# Antibody Fv variants against a DUF1934 protein

The target was a DUF1934 domain-containing protein from Bacillaceae. Its site comprised several strands and adjoining loops, one carrying a proline and tyrosine side by side.

Target sequence: MNGHEAGIPVRLMMETVIENGQQRDVHKATAPGIIYRKKDATFLKYTEVIEEAGSVNNVIKITNEGIVILRGGSVSMRQKFLIGQTTEGMYDTPYGQLWMETTTHKMNFRYNQQRNEGDLLLRYNLVLQGEDTGTFTIKMNFQEA

Starting Fv: VH: QVQLQESGPGLVKPSETLSLTCTVSGFSVSSHDLHWVRQAPGKGLEWLGVILPKGVTFYNTPFTSRLTISVDTSKNQFSLKLSSVTAADTAVYYCARSDLYVIIHWGQGTLVTVSS VL: EIVLTQSPDFQSVTPKEKVTITCRASQSVEDKLHWYQQKPDQSPKLLIKHASTRLSGIPSRFSGSGSGTDFTLTINSLEAEDAATYYCQQYYGIPLTFGQGTKLEIK

Computed backbone of the complex, before any changes:
């Protein structure tokens, strides 16, 4: 792509599955978002509204090397995903700075640029403050709004 | 539809352990940050601590050696244990839920008196 | 620990008057401050989050303002049901702390 471009509105459908021992939690969401490309990266932006609590802004940066998720608003978080590697992250909260370790098991991104639609798959294990919180599988589908 | 309800003994002897349970409905105890807050008679509100999903806890500094917050997912309950109580621990105890660090849902509160 | 100091401690007010309650933080808490109302023998009720955002269902006579260290809760036309104790609470850092409270009474 030819440098910075205005974002394309998309509709996201997201599913997060969290598995920890025998427990399995599934969270589904939809949100409007914006996709754009800058150099060799694809950016997907969206805002989650948590009813009476506030909102969380999300930026997902996708490159051939990996994925970075930035969350802002009521929290400040940076989480890096590199296939087959354990990466460190920080999660700033009122309770303090929480240390994260992310071990990425699967990472796949498909983007049809002509139709402005695609899919993202992340599967990873998360250790938070030294506690194994389980295995996360995030699936996102997006299409031009 | 979100509800929290405290239960436990209203009277505890000095030096013993205060034990309270919060029963919740309308959500899972494993999906939100859950707090204990207390209020001594005629006094203001004092935050005691929080338990996050997956069991991470943070306690207010004076309580770090005496306070335990834990979760029982099978009963959809979380609990408070405060050891070595004195008369200064006499208070109304509230359980509460926060969303993105905003405490919105509170239990009714339960009075615990520490007395011989 | 971040200390929140409210003013006044007590205020006796006439219905329809404008009431102003202040909360001063011992250090900047940005906009990470909430206001609660507590009536006798009841649990606290959240009125204002993030310094200025009124929760749904809270009457428009309540408003919040401020950032950093100085915050204000305003009741523009007091009603009898507003007699209560009001608390500010910060969530900028652990421990989470409350102001000492401001009690409003009806004359």
């Amino acid at each position: 792509m030819n440098g910075h471009e205005a974002g394309i509105p998309v509709r996201l459908m997201m599913e997060t599955v969290i598995e920890n021992g025998q427990q399995r939690d599934v969270h589904k969401a939809t949100a409007p978002g914006i996709i754009y490309r800058k150099k060799d990266a694809t950016f997907l932006k969206y805002t989650e509204v948590i009813e009476e609590a506030g909102s969380v802004n999300n930026v997902i940066k996708i490159t051939n090397e990996g994925i970075v998720i930035l969350r802002g608003g009521s929290v400040s978080m940076r989480q890096k995903f590199l296939i087959g590697q354990t990466t460190e992250g920080m999660y700033d909260t009122p309770y303090g700075q929480l240390w994260m370790e992310t071990t990425t098991h699967k990472m796949n991104f498909r983007y049809n640029q002509q139709r402005n639609e695609g899919d993202l798959l992340l599967r990873y294990n998360l250790v938070l403050q030294g506690e194994d919180t389980g295995t996360f599988t995030i699936k996102m589908n997006f299409q031009e709004a | 539809q979100v509800q929290l309800q405290e239960s436990g003994p209203g009277l505890v002897k000095p030096s013993e352990t205060l034990s309270l349970t919060c029963t919740v409905s309308g959500f899972s105890v494993s999906s939100h940050d859950l707090h204990w807050v207390r209020q001594a008679p005629g006094k203001g509100l004092e935050w005691l601590g929080v338990i996050l999903p997956k069991g991470v806890t943070f306690y207010n500094t004076p309580f770090t050696s005496r306070l335990t917050i834990s979760v029982d997912t099978s009963k959809n309950q979380f609990s408070l244990k405060l050891s070595s109580v004195t008369a200064a621990d006499t208070a109304v105890y509230y359980c509460a839920r926060s969303d993105l660090y905003v405490i919105i849902h509170w239990g009714q509160g339960t009075l615990v008196t520490v007395s011989s | 620990e971040i200390v929140l100091t409210q003013s006044p401690d007590f205020q006796s007010v006439t219905p329809k008057e404008k009431v102003t309650i202040t909360c001063r933080a011992s250090q900047s808490v940005e906009d990470k401050l909430h206001w609660y109302q507590q009536k006798p023998d009841q649990s606290p009720k959240l009125l204002i989050k993030h310094a200025s955002t009124r929760l749904s269902g809270i009457p428009s006579r309540f408003s919040g303002s401020g950032s950093g260290t100085d915050f204000t809760l305003t009741i523009n036309s007091l009603e009898a049901e507003d007699a209560a104790t009001y608390y500010c609470q910060q969530y900028y850092g652990i421990p989470l702390t409350f102001g000492q409270g401001t009690k409003l009474e009806i004359k």

All structures and binding outcomes here were computed, and none was checked by experiment. Numbering runs sequentially along each chain and follows no antibody scheme.

In the starting model, both chains surrounded target Y95, which hydrogen-bonded to heavy D33 and H35. CDR-H3 also covered target I50, A53 and V56, while light K49 and S56 met target E52.

## 1. Heavy V56P

Heavy V56, in CDR-H2, only grazed target L128. After V56P, the predicted affinity was higher, and this variant replaced the start as the reference, the best design so far. The proline made no consistent target contact in this model, though light L55 now rested against target E52. Proline restricts the backbone and may have steadied CDR-H2.

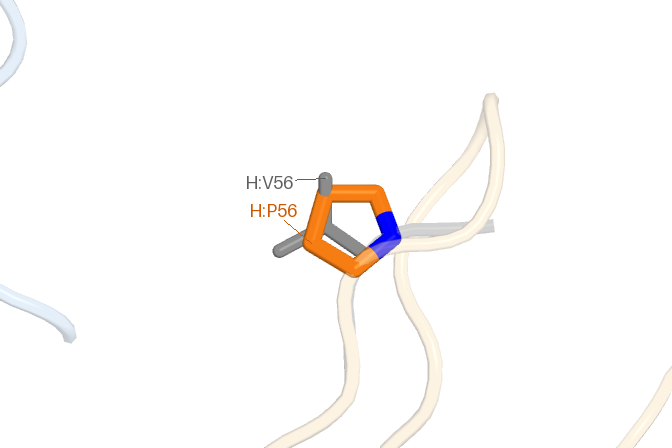
Heavy V56P with the old binder overlaid on the new pose, old side chain gray and new orange; target residues, blue in close-ups, are too distant to appear. Dashes in these pictures mark polar contacts in a single prediction; a bond that most other predictions lack is treated as absent in the text.

## 2. Light Y91L

Light Y91, in CDR-L3, lay against target P94 and Y95 and hydrogen-bonded to the latter. The predicted affinity class for Y91L was compromised, so the reference stood. Leucine touched both residues without the hydrogen bond. Heavy H35 gained a bond to target Y95, while heavy Y101 lost one to target Y91. The polar losses may have outweighed the gain.

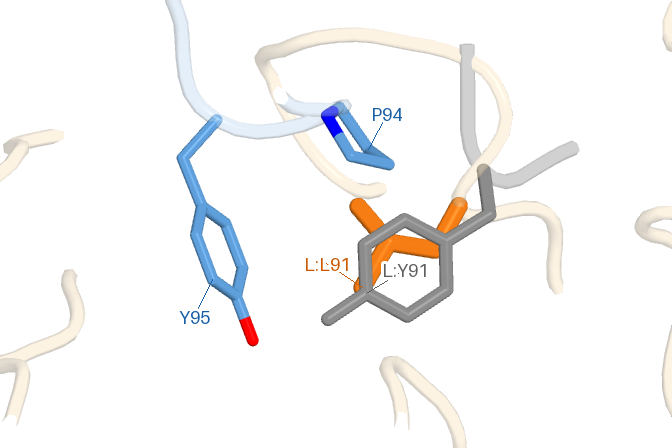
Light Y91L beside target P94 and Y95.

## 3. Heavy L100W

Heavy L100, in CDR-H3, contacted target I50, A53 and S74. The binder bearing L100W was predicted to stick about as well as the reference, and leucine was kept. Tryptophan reached target I50, E52, A53 and V75, but light K49 and L55 lost packing, and heavy D99 came near the like-charged target E52. These changes may have cancelled out.

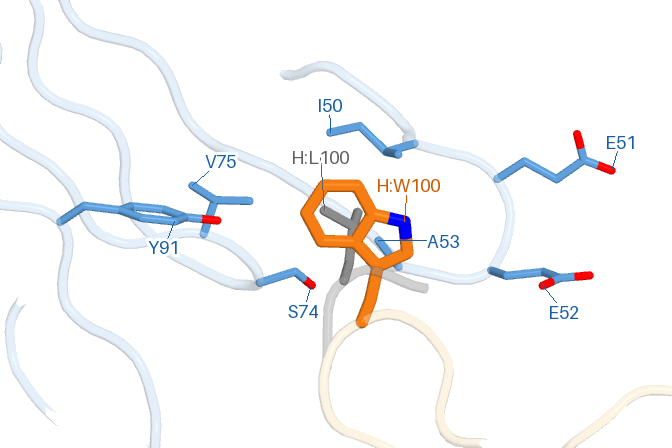
Heavy L100W among target residues including I50, E52, A53, S74 and V75.

## 4. Heavy V102I

Heavy V102, in CDR-H3, scarcely reached target A53. V102I improved modelled target engagement, and the variant became the reference. Isoleucine settled against target A53 and heavy L100 gained target V56, although light L55 left target E52. The extra carbon probably closed a small nonpolar gap.

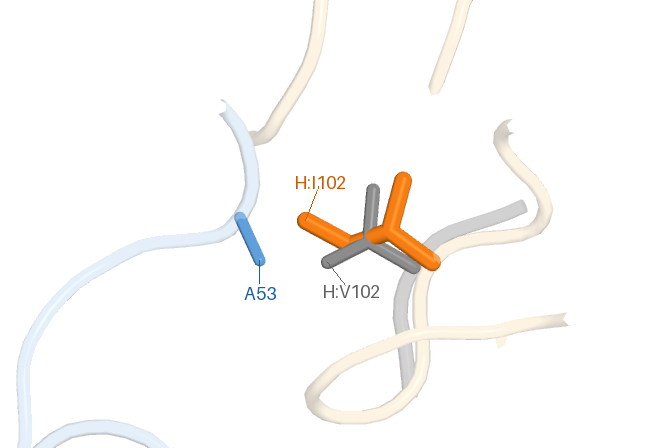
Heavy V102I beside target A53.

## 5. Heavy K54F+L100D

Heavy K54, in CDR-H2, lay along target N20 and T133, and heavy L100 covered target I50, A53, G54, V56 and S74. After K54F+L100D, the predicted affinity was far lower, and the pair was dropped. The model could not place the binder reliably, so no new contacts could be read. A charge on a largely nonpolar patch was a plausible cause, but this variant did not separate the mutations.

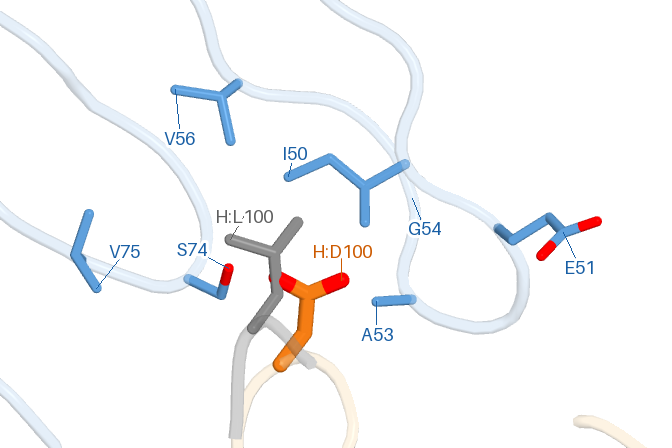
Heavy L100D with target residues including I50, A53, V56 and S74.

## 6. Light Y91L+Y92F

In CDR-L3, light Y91 contacted target P94 and Y95, with a hydrogen bond to the latter, while light Y92 just brushed P94. The pair fell in the improved class for predicted affinity, and both mutations entered the reference. Light L91 kept the packing, light F92 remained marginal, and heavy F58 gained target L98.

Y91L alone had been unfavorable on an earlier reference, and Y92F was never tried alone, so neither could take the credit. The pair may have seated the loop differently, but its own contacts did not explain the gain.

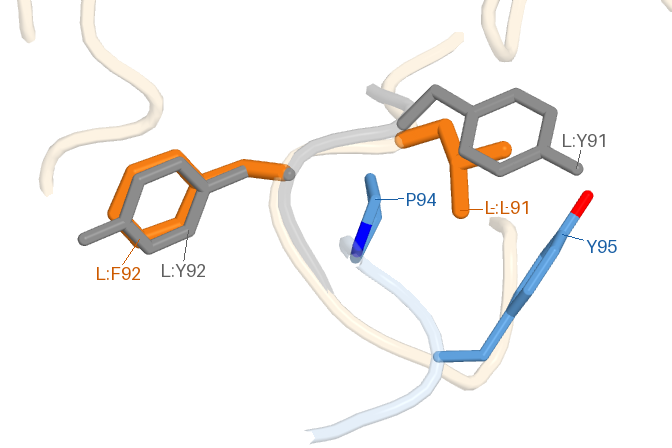
Light Y91L+Y92F beside target P94 and Y95.

## 7. Heavy K54L

Heavy K54 touched target N20 and T133 and formed a salt bridge with target D25. The binder bearing K54L was expected to stick better than the reference and replaced it. Leucine nestled against target L128, T133 and F136; elsewhere, heavy H35 met target Y95 and heavy D99 met target I50. Covering the hydrophobic L128 and F136 was apparently worth more than the salt bridge, an interaction that often contributes little when exposed to water.

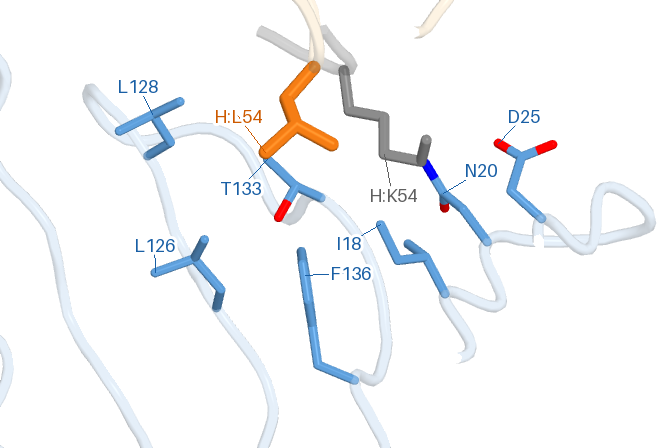
Heavy K54L with target residues including N20, D25, L128, T133 and F136.

## 8. Heavy L54F

Heavy L54 sat against target L128, T133 and F136. L54F reduced computed engagement relative to the reference, so leucine stayed. Phenylalanine kept those neighbors and added target I18, leaving no lost contact to explain the result. The larger, rigid ring may have fitted less comfortably.

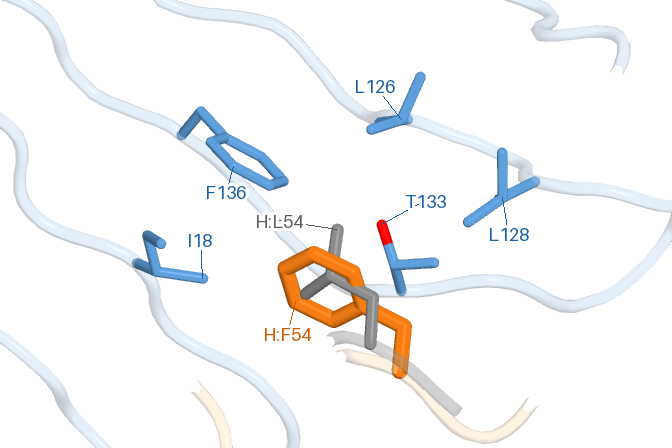
Heavy L54F with target I18, L126, L128, T133 and F136.

## 9. Heavy Y101T

Heavy Y101, in CDR-H3, spanned target S74, V75, T93, P94 and Y95. After Y101T, the predicted affinity was far lower, and tyrosine was retained. Threonine reached only target P94. Despite some new packing elsewhere, light K49 and I94 lost hydrogen bonds to the backbone of target A53 and P94, respectively. The ring probably bridged the two target loops and helped position the surrounding interface, which a short side chain could not do.

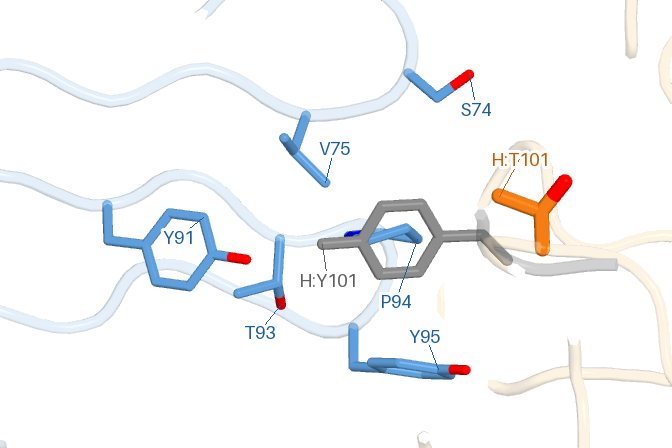
Heavy Y101T with target S74, V75, Y91, T93, P94 and Y95.

## 10. Heavy L100D

Heavy L100 covered target I50, A53, G54, S55 and V56. Predicted affinity for L100D was severely compromised, and the reference was unchanged. Aspartate kept target A53 and hydrogen-bonded to target S74, but gave up the rest of the patch. Heavy D99, I102 and I104 also lost packing. One hydrogen bond probably could not repay the lost hydrophobic contact and the cost of stripping water from a carboxylate. This mutation might therefore have sufficed for the drop in variant 5.

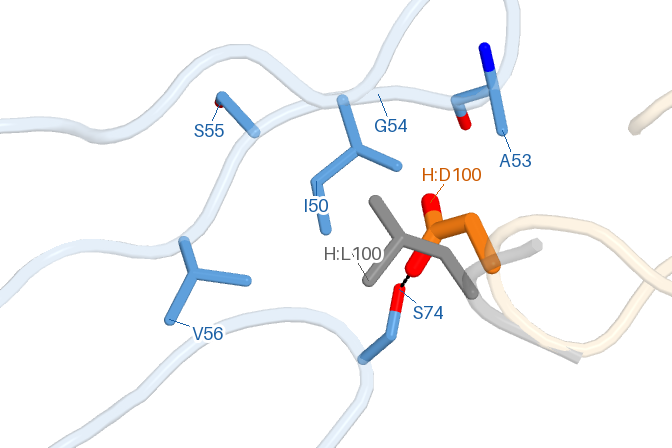
Heavy L100D with target I50, A53, G54, S55, V56 and S74.

## 11. Light A51V

Light A51, in CDR-L2, had no lasting contact with the target. The binder bearing A51V was predicted to hold about as well as the reference and was not carried forward. Valine made no lasting contact either, which likely explained the tolerance.

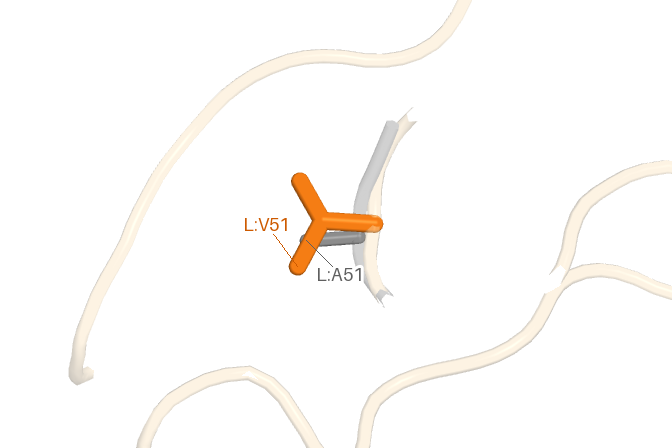
Light A51V, with no target residue near enough to draw.

## 12. Heavy F58I

Heavy F58, in CDR-H2, rested on target Y95 and L98. F58I sharply reduced modelled engagement relative to the reference and was set aside. Isoleucine kept target Y95 but lost L98. Hydrophobicity alone seemed insufficient, and spanning both residues probably required the reach and flat face of a ring.

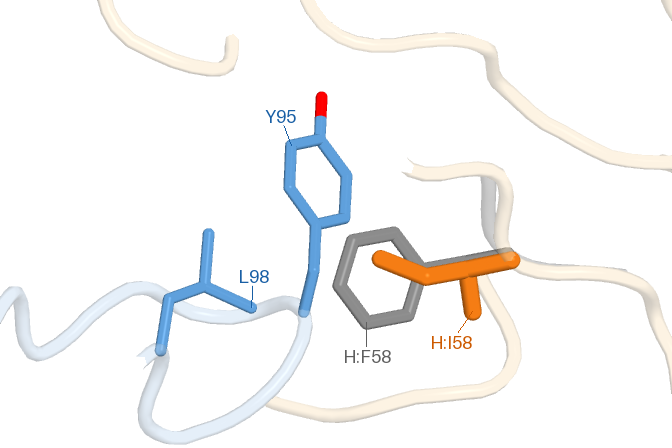
Heavy F58I beside target Y95 and L98.

## 13. Heavy L52I

Heavy L52, in CDR-H2, pressed against target Y95. After L52I, the computed affinity was lower, and the reference stood. Isoleucine still met that tyrosine, but heavy H35 no longer did. Heavy L54 also lost target L128, and heavy framework T73 lost its hydrogen bond to target Q23. Branching nearer the backbone may have shifted these neighbors.

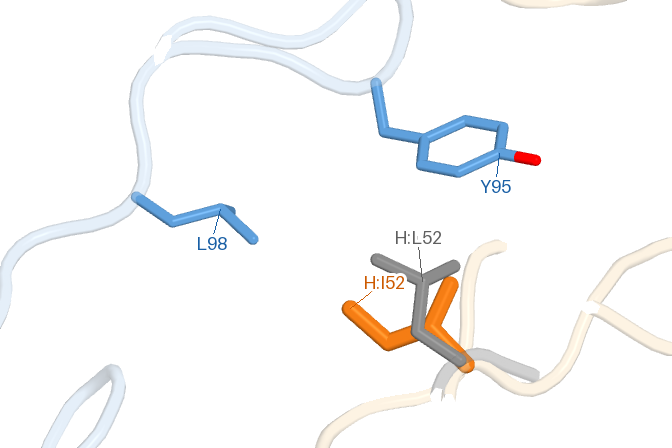
Heavy L52I beside target Y95 and L98.

## 14. Light S56N

Light S56, in CDR-L2, hydrogen-bonded to target E52. The predicted affinity class for S56N was essentially unaltered, and serine stayed. Asparagine formed no persistent contact, suggesting that the hydrogen bond had contributed little, perhaps because water could replace it.

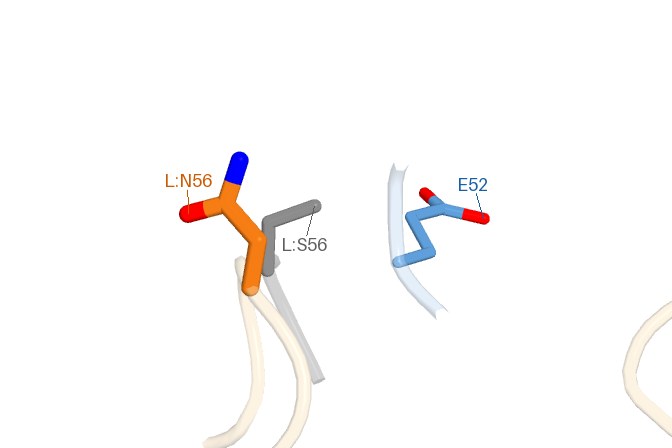
Light S56N beside target E52.

## 15. Heavy F58W

Heavy F58 lay across target Y95 and L98. The binder bearing F58W was expected to stick about as well as the reference and was not adopted. Tryptophan preserved both contacts, although the backbone hydrogen bond between light I94 and target P94 disappeared. Together with F58I, this suggested that an aromatic ring mattered here and that extra size brought no net benefit.

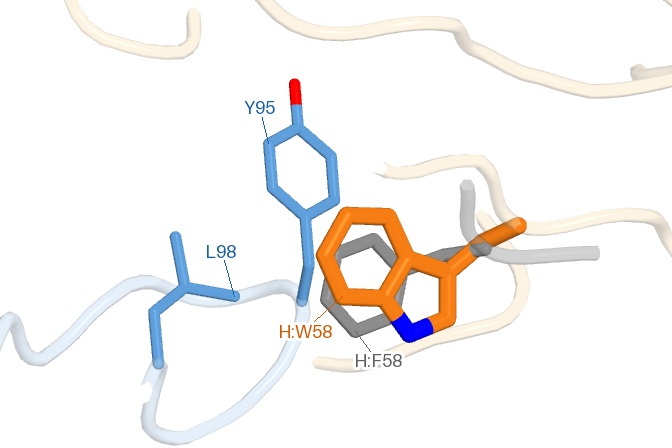
Heavy F58W beside target Y95 and L98.

## 16. Light L55F

Light L55, in CDR-L2, made only glancing contact with target E52. L55F left predicted engagement comparable to the reference, which was kept. Phenylalanine leaned on target E52, while heavy I104 lost that residue and heavy D99 lost target I50. Packing appeared to have been traded between the chains.

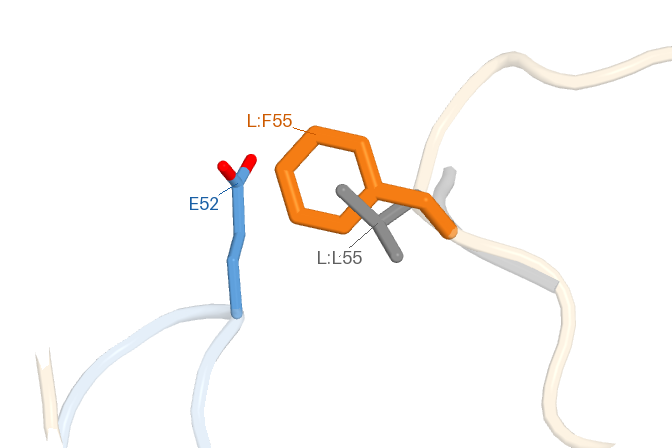
Light L55F beside target E52.

## 17. Heavy I102N

Heavy I102 sat against target A53. After I102N, the predicted affinity was lower, and isoleucine remained. Asparagine hydrogen-bonded to the backbone of target A53, and contacts grew around target Y95. However, heavy D99 and I104 lost packing against target I50 and A53, and light S56 lost its bond to target E52. As with V102I, nonpolar contact with the alanine seemed the better match.

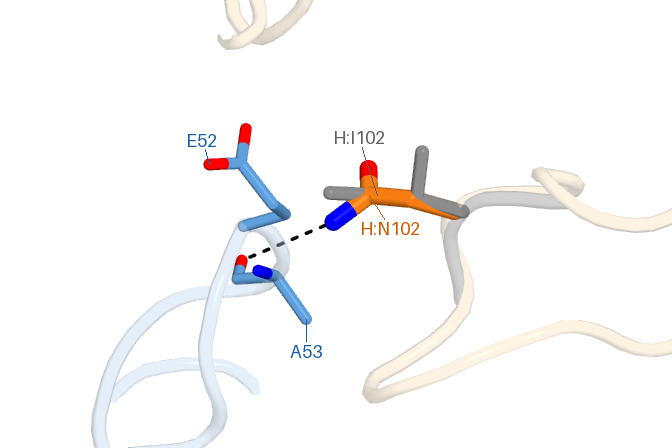
Heavy I102N beside target E52 and A53.

## Final design

The best design overall was variant 7, carrying heavy K54L+V56P+V102I and light Y91L+Y92F. It was predicted to bind far better than the start, and its interface was modelled with confidence. In that model, heavy P56 contacted target L98 and L128.

Final Fv: VH: QVQLQESGPGLVKPSETLSLTCTVSGFSVSSHDLHWVRQAPGKGLEWLGVILPLGPTFYNTPFTSRLTISVDTSKNQFSLKLSSVTAADTAVYYCARSDLYIIIHWGQGTLVTVSS VL: EIVLTQSPDFQSVTPKEKVTITCRASQSVEDKLHWYQQKPDQSPKLLIKHASTRLSGIPSRFSGSGSGTDFTLTINSLEAEDAATYYCQQLFGIPLTFGQGTKLEIK

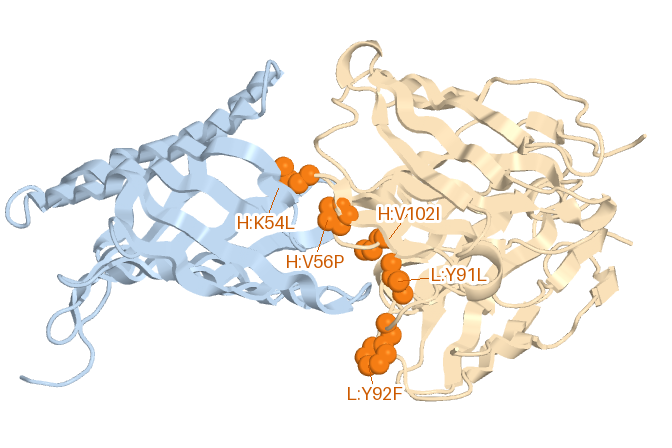
The whole final complex, target pale blue and binder pale orange, with side chains that differ from the start as orange spheres.

## What this target wants

The predictions favored a mostly hydrophobic interface carried by CDR-H2 and CDR-H3. The largest single-mutation losses came at heavy 58, 100 and 101. Heavy 58 did best with an aromatic ring across target Y95 and L98. Heavy 100 suited a sizeable nonpolar residue, leucine or tryptophan, over target I50 and A53. Heavy 101 favored tyrosine, linking the target's S74–V75 and P94–Y95 loops.

Around that core, the models preferred leucine at heavy 52 and 54, proline at heavy 56 and isoleucine at heavy 102. Light L91 was favored only in the variant that also introduced light F92. The CDR-L2 mutations at light 51, 55 and 56 made little difference.

The predictions argued against aspartate at heavy 100, asparagine at heavy 102, and removing the ring at heavy 58 or 101. Shape appeared to matter even among nonpolar residues: the models disfavored both the extra bulk of phenylalanine at heavy 54 and the early branching of isoleucine at heavy 52.